# Editing an antibody Fv against a PilZ domain-containing protein

The Fv covered a surface of its target, a PilZ domain-containing protein, made up of a largely hydrophobic loop, several strands and the acidic start of a helix. All structures and changes in binding described here came from computer prediction, and none was measured in the lab.

Target sequence: MHIGQDTQQRDDRRAHRKSVESTEPVINVITGLSMGHIGNMSRTGVMLIGATRPDSNAIYQIILPLPLKNGTTLNIEVGVQEQWHDQAASTDQYWVGYRIVAISDEDHARLQNWLELPE

Starting Fv: VH: QVQLKQSGAELMKPGASVKISCKATGYTFTDYWMEWVKQRPGHGLEWIGEINPKYGKTNYNEKFKGKATLTADTSSNTAYMQLSSLTSEDSAVYYCARLDSRFGPNGFIRDMDFWGQGTSVTVSS VL: DIQLTQSPASLSASVGETVTITCRASGNIDRRLAWYQQKQGKSPQLLVYNADSLEDGVPSRFSGSGSGTQYSLKINSLQPEDFGNYYCQHRYGLLATFGGGTKLELK

The predicted pose of the binder on its target:
Amino acid sequence: MHIGQDTQQRDDRRAHRKSVESTEPVINVITGLSMGHIGNMSRTGVMLIGATRPDSNAIYQIILPLPLKNGTTLNIEVGVQEQWHDQAASTDQYWVGYRIVAISDEDHARLQNWLELPE
Amino acid sequence: QVQLKQSGAELMKPGASVKISCKATGYTFTDYWMEWVKQRPGHGLEWIGEINPKYGKTNYNEKFKGKATLTADTSSNTAYMQLSSLTSEDSAVYYCARLDSRFGPNGFIRDMDFWGQGTSVTVSS
Amino acid sequence: DIQLTQSPASLSASVGETVTITCRASGNIDRRLAWYQQKQGKSPQLLVYNADSLEDGVPSRFSGSGSGTQYSLKINSLQPEDFGNYYCQHRYGLLATFGGGTKLELK
């Protein structure tokens, strides 16, 4: 499943993808290291932009910093599985699409509410 | 045969610093976070913070920032906690504990599965 | 930040009784809760993880339950070796928090 800023209409029955301009790091809770920053999100997926290529189909536990208009973040913790990646040849960046495979009820509600907030 | 062996009891003066060690044996030291916990009579257990020995990454309870400093030496498989500017409030037993991670339905489940024997720190007047 | 309130703070019970200790969270913790036992003069030991899963070697007379903000540890047929302190713990993101503890005394 693609969750990037792709204009294709494959998943038009799903929640729209919300673009994120913040560069707050997405933290892998098992290592404590950054996996990059959020490019965009939907109810079921997240695209990350970073320097590290993930293992195909690997599952990670991550903290997603959802930016708020007041300059703070709303952090949620999710399990994600790599779906696809792409490398920008000139920048050492990877774009990585993840499917959300584990999320608590509370964080699911927080994500849903955040997705509905104005940009 | 996982073991965490802590350094011995410390009697300290106010204003001093103390460094407690926690030597790990029986497992791969760099594969697990090391947790630190304070126990003062009447106050139960308090989480101080944690260190990932492989990467040196630390996370602290806000209450202990500036008080505790966590380090690890991978050549000796030993984690350390330094407590600075000691006061009577720092008199306690301090534990190290290994953080295990297990994948479950809501993600990784992370709990302290093996504990050191504790190190008593007494700060005299 | 989530805060955990344990009750009761202490209780006395006889061998053979069934006791229940509770842990209330200030917000929904979605079963991300562990229970630790600390016997007199010993280090804490993990009893229950993920709200209701027993750690290996823990007697089946211990059980955890709960969801949302309310969690319990039940000890059936209390034994002399069960007295001591019990702590709940929540971990989320990069932070962990203990409850205030419950002292279980043999009557």

Numbering runs sequentially along each chain, without an antibody numbering scheme. Each round was built on and compared with the parent, meaning the best design up to that point.

## Round 1

The edits were heavy-chain N52T, Y55L and F108L, with light-chain Y92N. N52 had grazed target I30 and T31, Y55 lay against target T31 and L33, and F108 against target I30 and Q61. Y92 had hydrogen-bonded to target D107 and the E77 backbone.

Predicted affinity worsened sharply, and the variant could not be placed reliably. Removing aromatic rings from both chains probably cost too much contact surface.

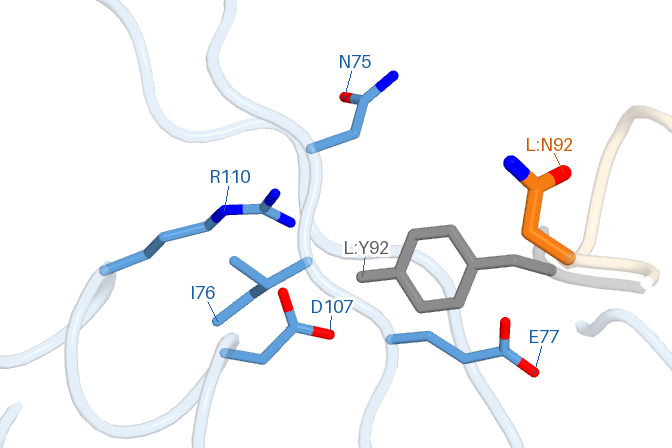
Light-chain Y92N overlaid on the parent's pose near target E77 and D107, with the old side chain gray, the new one orange and target residues blue. Throughout, dashed lines are the polar contacts of just the one model drawn; the discussion ignores those that don't recur across predictions.

## Round 2

Heavy-chain N52E, Y55Q and N106I were combined with light-chain L94R. N52 and Y55 sat at the target's I30–L33 loop, N106 brushed target Q61, A102 and I103, and L94 rested on target I27 and I63.

For predicted binding, the set was very harmful. No dependable pose emerged, perhaps because polar and charged groups now faced hydrophobic target side chains.

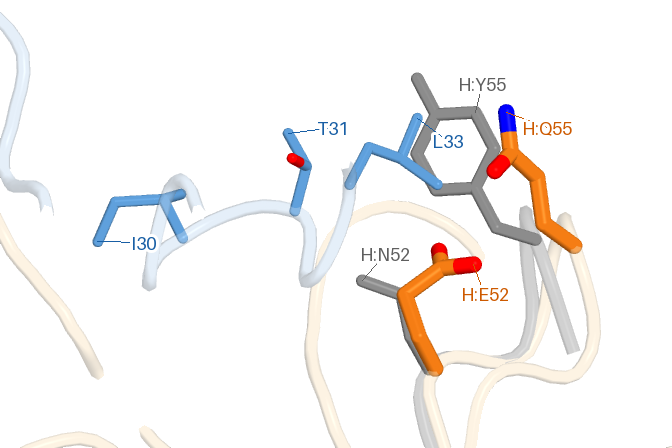
Heavy-chain Y55Q and N52E overlaid on the parent's pose beside target I30, T31 and L33.

## Round 3

This round made heavy-chain Y55Q and light-chain D30K, Y92T and G93R. Y55 had covered target T31 and L33. D30 had hydrogen-bonded to target S104 and the E106 backbone, Y92 to target D107, and the G93 backbone to target E77.

The modelled hold on the target became far looser, leaving the pose uncertain. Lysine might seem suited to an acidic helix, but it cannot accept hydrogen bonds as aspartate does. That was only one possible cause.

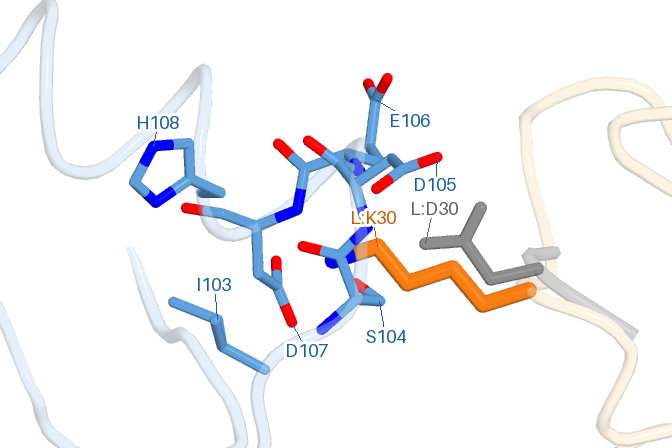
Light-chain D30K overlaid on the parent's pose beside target I103 to H108.

## Round 4

The edits were heavy-chain W33F, F103I and N106G, with light-chain I29L. W33 had lain on target T31 and G32 and hydrogen-bonded to the I30 backbone. F103 touched target I59, N106 was marginal, and I29 had no lasting target contact.

Predicted affinity fell steeply, with no trustworthy placement. Phenylalanine lacks tryptophan's ring NH, so a lost hydrogen bond may have contributed.

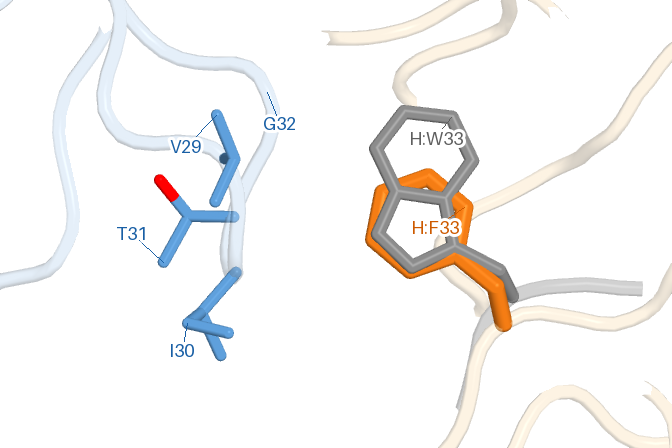
Heavy-chain W33F beside target V29 to G32.

## Round 5

Heavy-chain F103L was made alone, replacing the CDR-H3 ring that leaned on target I59.

The edit was very harmful to predicted binding, and the complex could not be modelled with confidence. In this parent, the smaller leucine may not have reached target I59.

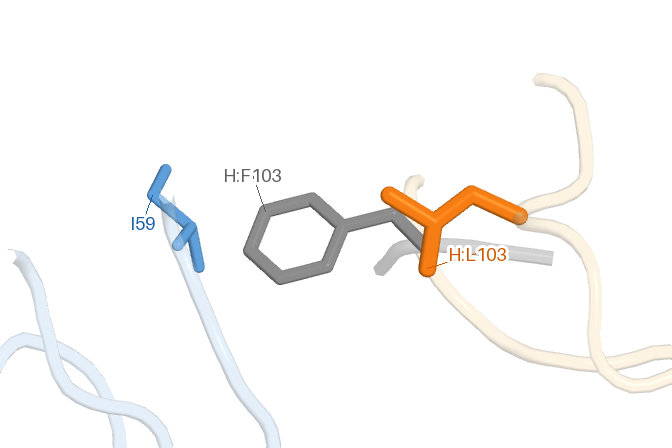
Heavy-chain F103L overlaid on the parent's pose next to target I59.

## Round 6

Light-chain L94K changed the CDR-L3 leucine nestled against target I27 and I63.

The predicted hold was much looser, and no convincing pose remained. Isoleucines offer a charged amine no partner, which probably made lysine a poor fit.

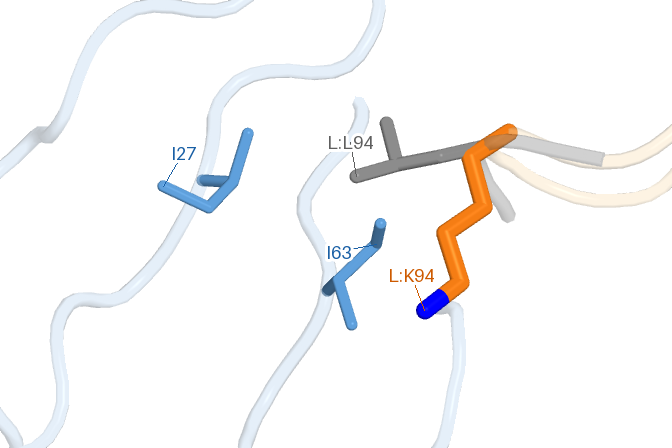
Light-chain L94K overlaid on the parent's pose near target I27 and I63.

## Round 7

Heavy-chain N52G was paired with light-chain G93S. N52 had only skimmed target I30 and T31, while G93 bonded to target E77 through its backbone.

Expected affinity worsened greatly, and the Fv's position became unclear. Serine keeps the backbone groups of glycine, so the earlier contacts offered no obvious explanation.

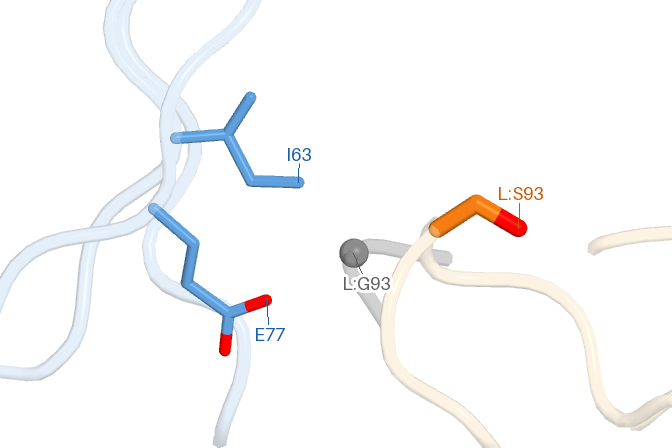
Light-chain G93S overlaid on the parent's pose near target I63 and E77.

## Round 8

Heavy-chain Y55M and G107I accompanied light-chain D30Y and L94F. Y55 had contacted target T31 and L33, and G107 had brushed target Q61 and A102. D30 bonded to the start of the target helix, and L94 met target I27 and I63.

For modelled binding, the combination was severely harmful and gave no reliable pose. Crowding by the larger side chains and loss of the D30 carboxylate were both plausible causes.

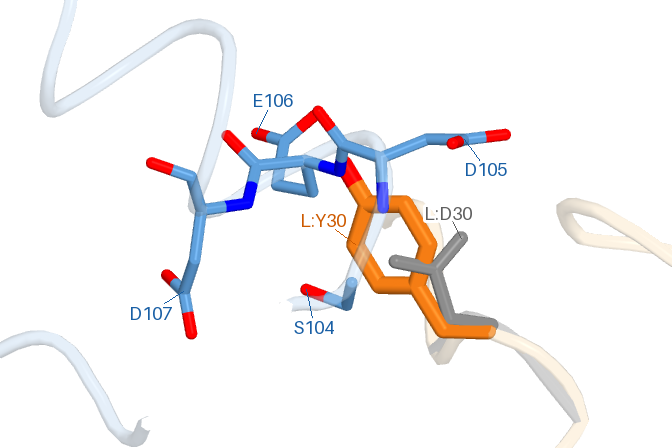
Light-chain D30Y overlaid on the parent's pose beside target S104 to D107.

## Round 9

The edits were heavy-chain F103I and P105V, with light-chain D30N and L94P. F103 had touched target I59, and P105 had grazed target A102. D30 bonded to target S104 and E106, and L94 lay on target I27 and I63.

The computed hold loosened drastically, and the pose was again unresolved. Removing one proline and adding another may have reshaped both CDR3 loops.

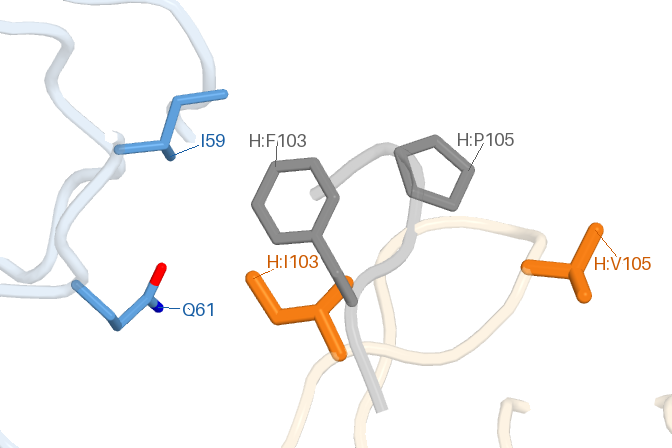
Heavy-chain F103I and P105V overlaid on the parent's pose near target I59 and Q61.

## Round 10

Heavy-chain S101I replaced a CDR-H3 serine that only just reached target I30.

Predicted affinity improved, and the variant became the parent. The isoleucine settled against target I30, probably giving this hydrophobic side chain the nonpolar cover that serine could not provide.

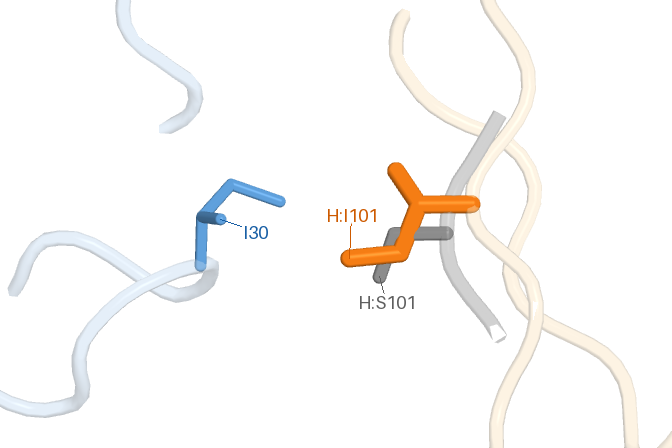
Heavy-chain S101I next to target I30.

## Round 11

Heavy-chain W33M and R110L were made together. W33 had covered target I30 to G32 and bonded to the I30 backbone. R110 had touched target V29 and formed a salt bridge with target E77.

The pair was harmful to predicted binding and was dropped. Both new side chains contacted only target I30. Light-chain R32 switched its salt bridge from target D107 to E77, and heavy-chain F108 gained contact with target Y60. These shifts apparently did not repay the lost polar bonds.

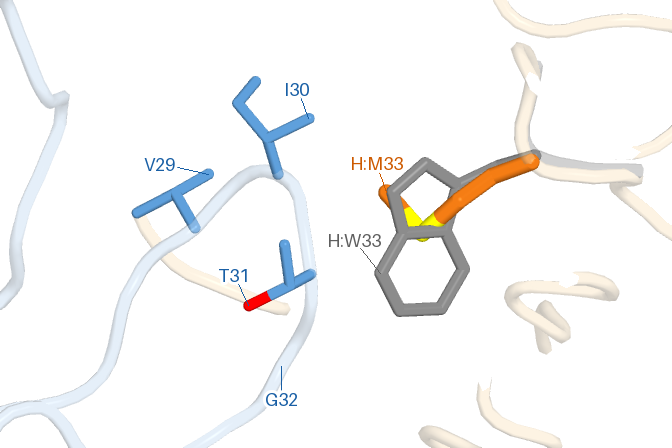
Heavy-chain W33M beside target V29 to G32.

## Round 12

The edits were heavy-chain N106F and D111T. N106 had lightly touched target Q61 and A102 to S104, while D111 made no persistent contact.

The modelled hold was neither tighter nor looser, so the parent stayed. F106 lay against target I103 and S104, and T111 remained out of contact. Extra bulk here seemed to add little.

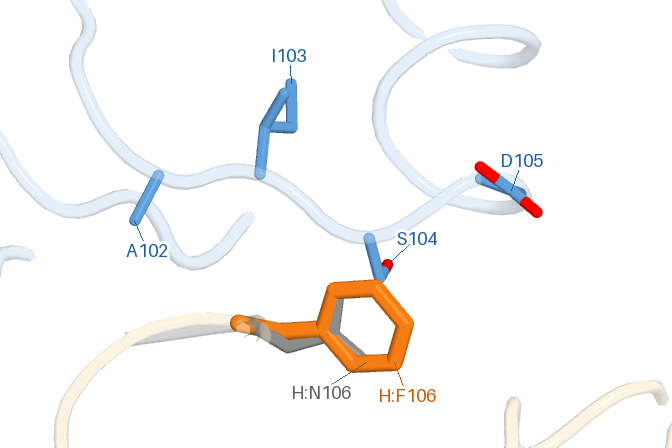
Heavy-chain N106F near target A102 to D105.

## Round 13

Light-chain G93R was made alone, at the glycine whose backbone bonded to target E77.

Predicted affinity worsened sharply, and the edit was discarded. The arginine kept that bond, touched target I63, bonded to the target N75 backbone and formed a salt bridge with target D107. However, it also approached the positive target R110. Heavy-chain contacts with target V29 and T31 disappeared, as did the bond from light-chain N28 to target E106. Repulsion and a shifted fit probably outweighed the new contacts.

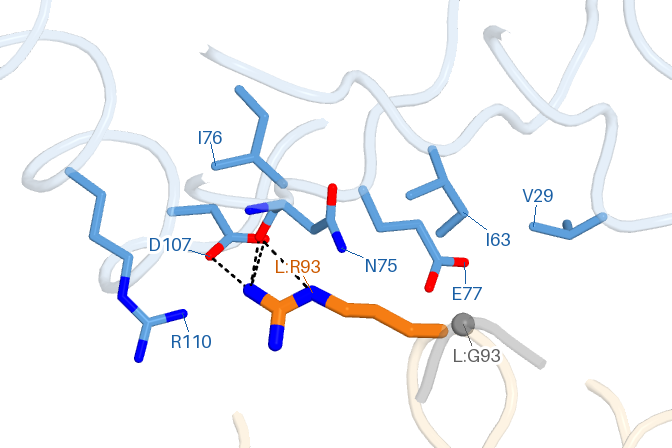
Light-chain G93R among target I63, N75, E77, D107 and R110.

## Round 14

Light-chain N28E and Y92W were combined. N28 had hydrogen-bonded to target E106, and Y92 to target D107 and the backbones of N75 and E77.

For expected binding, the edits were harmful, and neither was kept. E28 put a negative charge beside target E106. W92 spread over target N75 to E77 and still bonded to D107, but lost the backbone bonds. Either edit could have been responsible.

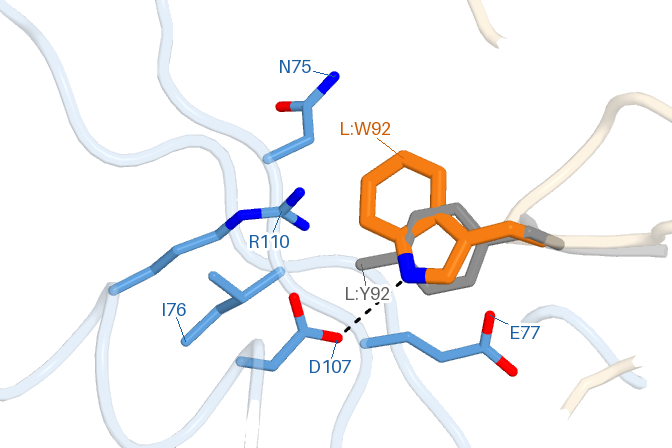
Light-chain Y92W near target N75 to E77, D107 and R110.

## Round 15

Heavy-chain F103L and D111Y joined light-chain D30E and G93L. In this parent, neither F103 nor D111 held a steady target contact. D30 bonded to target S104 and the D105 and E106 backbones, close to the like charge of D105. G93 had its backbone bond to target E77.

The predicted hold became tighter, and all four edits passed into the new parent. L93 kept the backbone bond and added contact with target I63, N75 and E77. E30 preserved the helix hydrogen bonds, while L103 and Y111 stayed out of steady contact. Light-chain N28 lost its packing against target E106, and Y92 its bond to the E77 backbone.

Leucine at light-chain 93 plausibly filled space without arginine's charge, though its effect was not isolated. F103L, so costly in round 5, may have been tolerated because the ring had already left target I59.

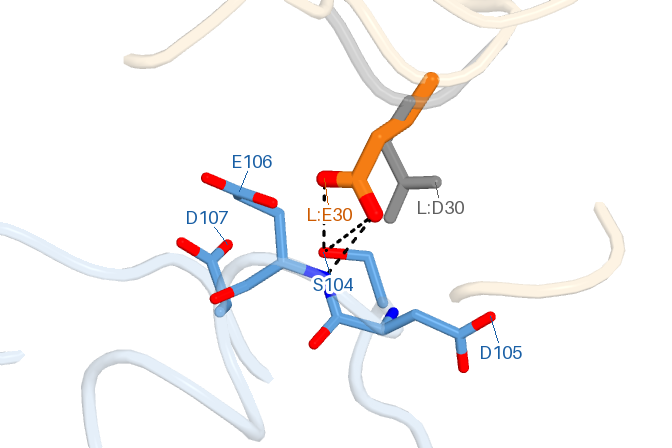
Light-chain D30E beside target S104 to D107.

## Round 16

The edits were heavy-chain G104S and N106R. G104 had no stable contact, and N106 now rested against target I103 and S104.

Modelled affinity improved, making this the parent. R106 formed a salt bridge with target D105 and a backbone-to-backbone bond with target S104, while the new serine grazed target A102. Heavy-chain L103 reached target Q61 and G79, and W33 bonded to the target V29 backbone. Some contacts were lost, including the heavy-chain F108 backbone bond to target Q61. Charge pairing may have supplied what phenylalanine had not, but the serine could also have helped reposition the loop.

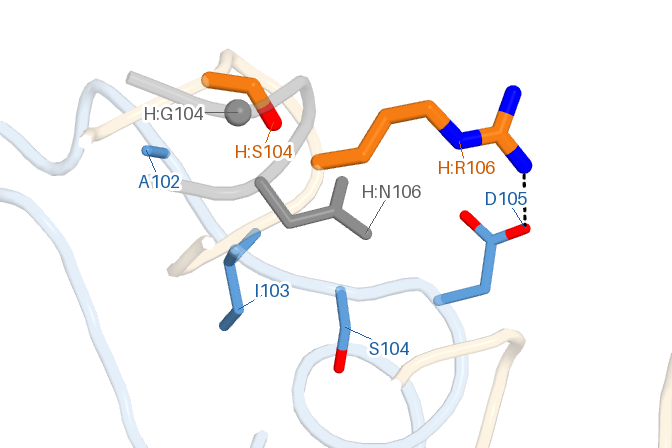
Heavy-chain N106R and G104S near target A102 to D105.

## Round 17

Heavy-chain W33F and K57Q were combined with the heavy-chain reversions S104G and R106N. W33 had bonded to the target V29 and I30 backbones, and K57 lay on target G32 and L33. S104 grazed target A102, and R106 paired with target D105.

The set was harmful to predicted binding, so the parent was retained. Q57 kept the lysine's contacts. F33 touched target I30 and T31 without hydrogen bonds, and the D105 salt bridge vanished, as did heavy-chain L103's contacts with target Q61 and G79. These losses probably outweighed heavy-chain F108's restored contacts with target I30 and Q61.

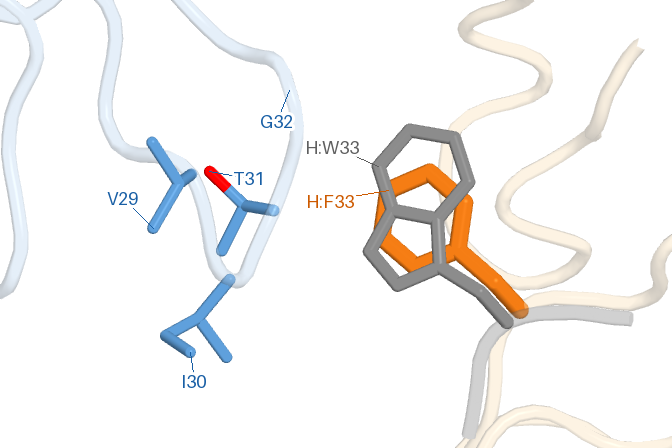
Heavy-chain W33F next to target V29 to G32.

## The resulting design

The round 16 design was the best overall, with a confidently modelled interface and far better predicted binding than the start. It carried heavy-chain S101I, F103L, G104S, N106R and D111Y, and light-chain D30E and G93L.

Final Fv: VH: QVQLKQSGAELMKPGASVKISCKATGYTFTDYWMEWVKQRPGHGLEWIGEINPKYGKTNYNEKFKGKATLTADTSSNTAYMQLSSLTSEDSAVYYCARLDIRLSPRGFIRYMDFWGQGTSVTVSS VL: DIQLTQSPASLSASVGETVTITCRASGNIERRLAWYQQKQGKSPQLLVYNADSLEDGVPSRFSGSGSGTQYSLKINSLQPEDFGNYYCQHRYLLLATFGGGTKLELK

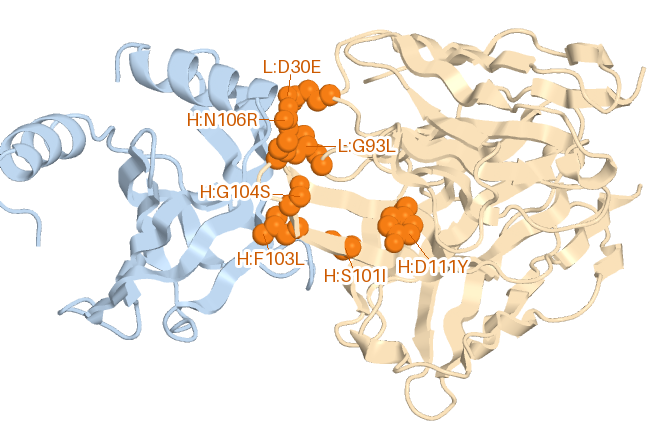
The whole final complex, with the target pale blue, the binder pale orange and side chains that differ from the start as orange spheres.

## What this target wants from a binder

At the target's V29–L33 loop, the predictions favored hydrophobic cover together with backbone hydrogen bonds. Heavy-chain I101 and Y55 supplied the cover, and W33 and N52 the bonds. Only S101I was isolated as a gain.

Across the strands, they favored nonpolar side chains: heavy-chain L103 and F108 around target Q61, and light-chain L93 and L94 on target I63. Target E77 paired with heavy-chain R110 and light-chain R32.

At the helix, they favored carefully placed polar groups: a carboxylate at light-chain 30 for target S104 and the adjoining backbone, tyrosine at light-chain 92 for target D107 and R110, and arginine at heavy-chain 106 for target D105.

The predictions argued most directly against arginine at light-chain 93 and lysine at light-chain 94. Evidence from combined edits also discouraged replacing heavy-chain W33 or Y55 or light-chain Y92, and placing an acid at light-chain 28 beside target E106.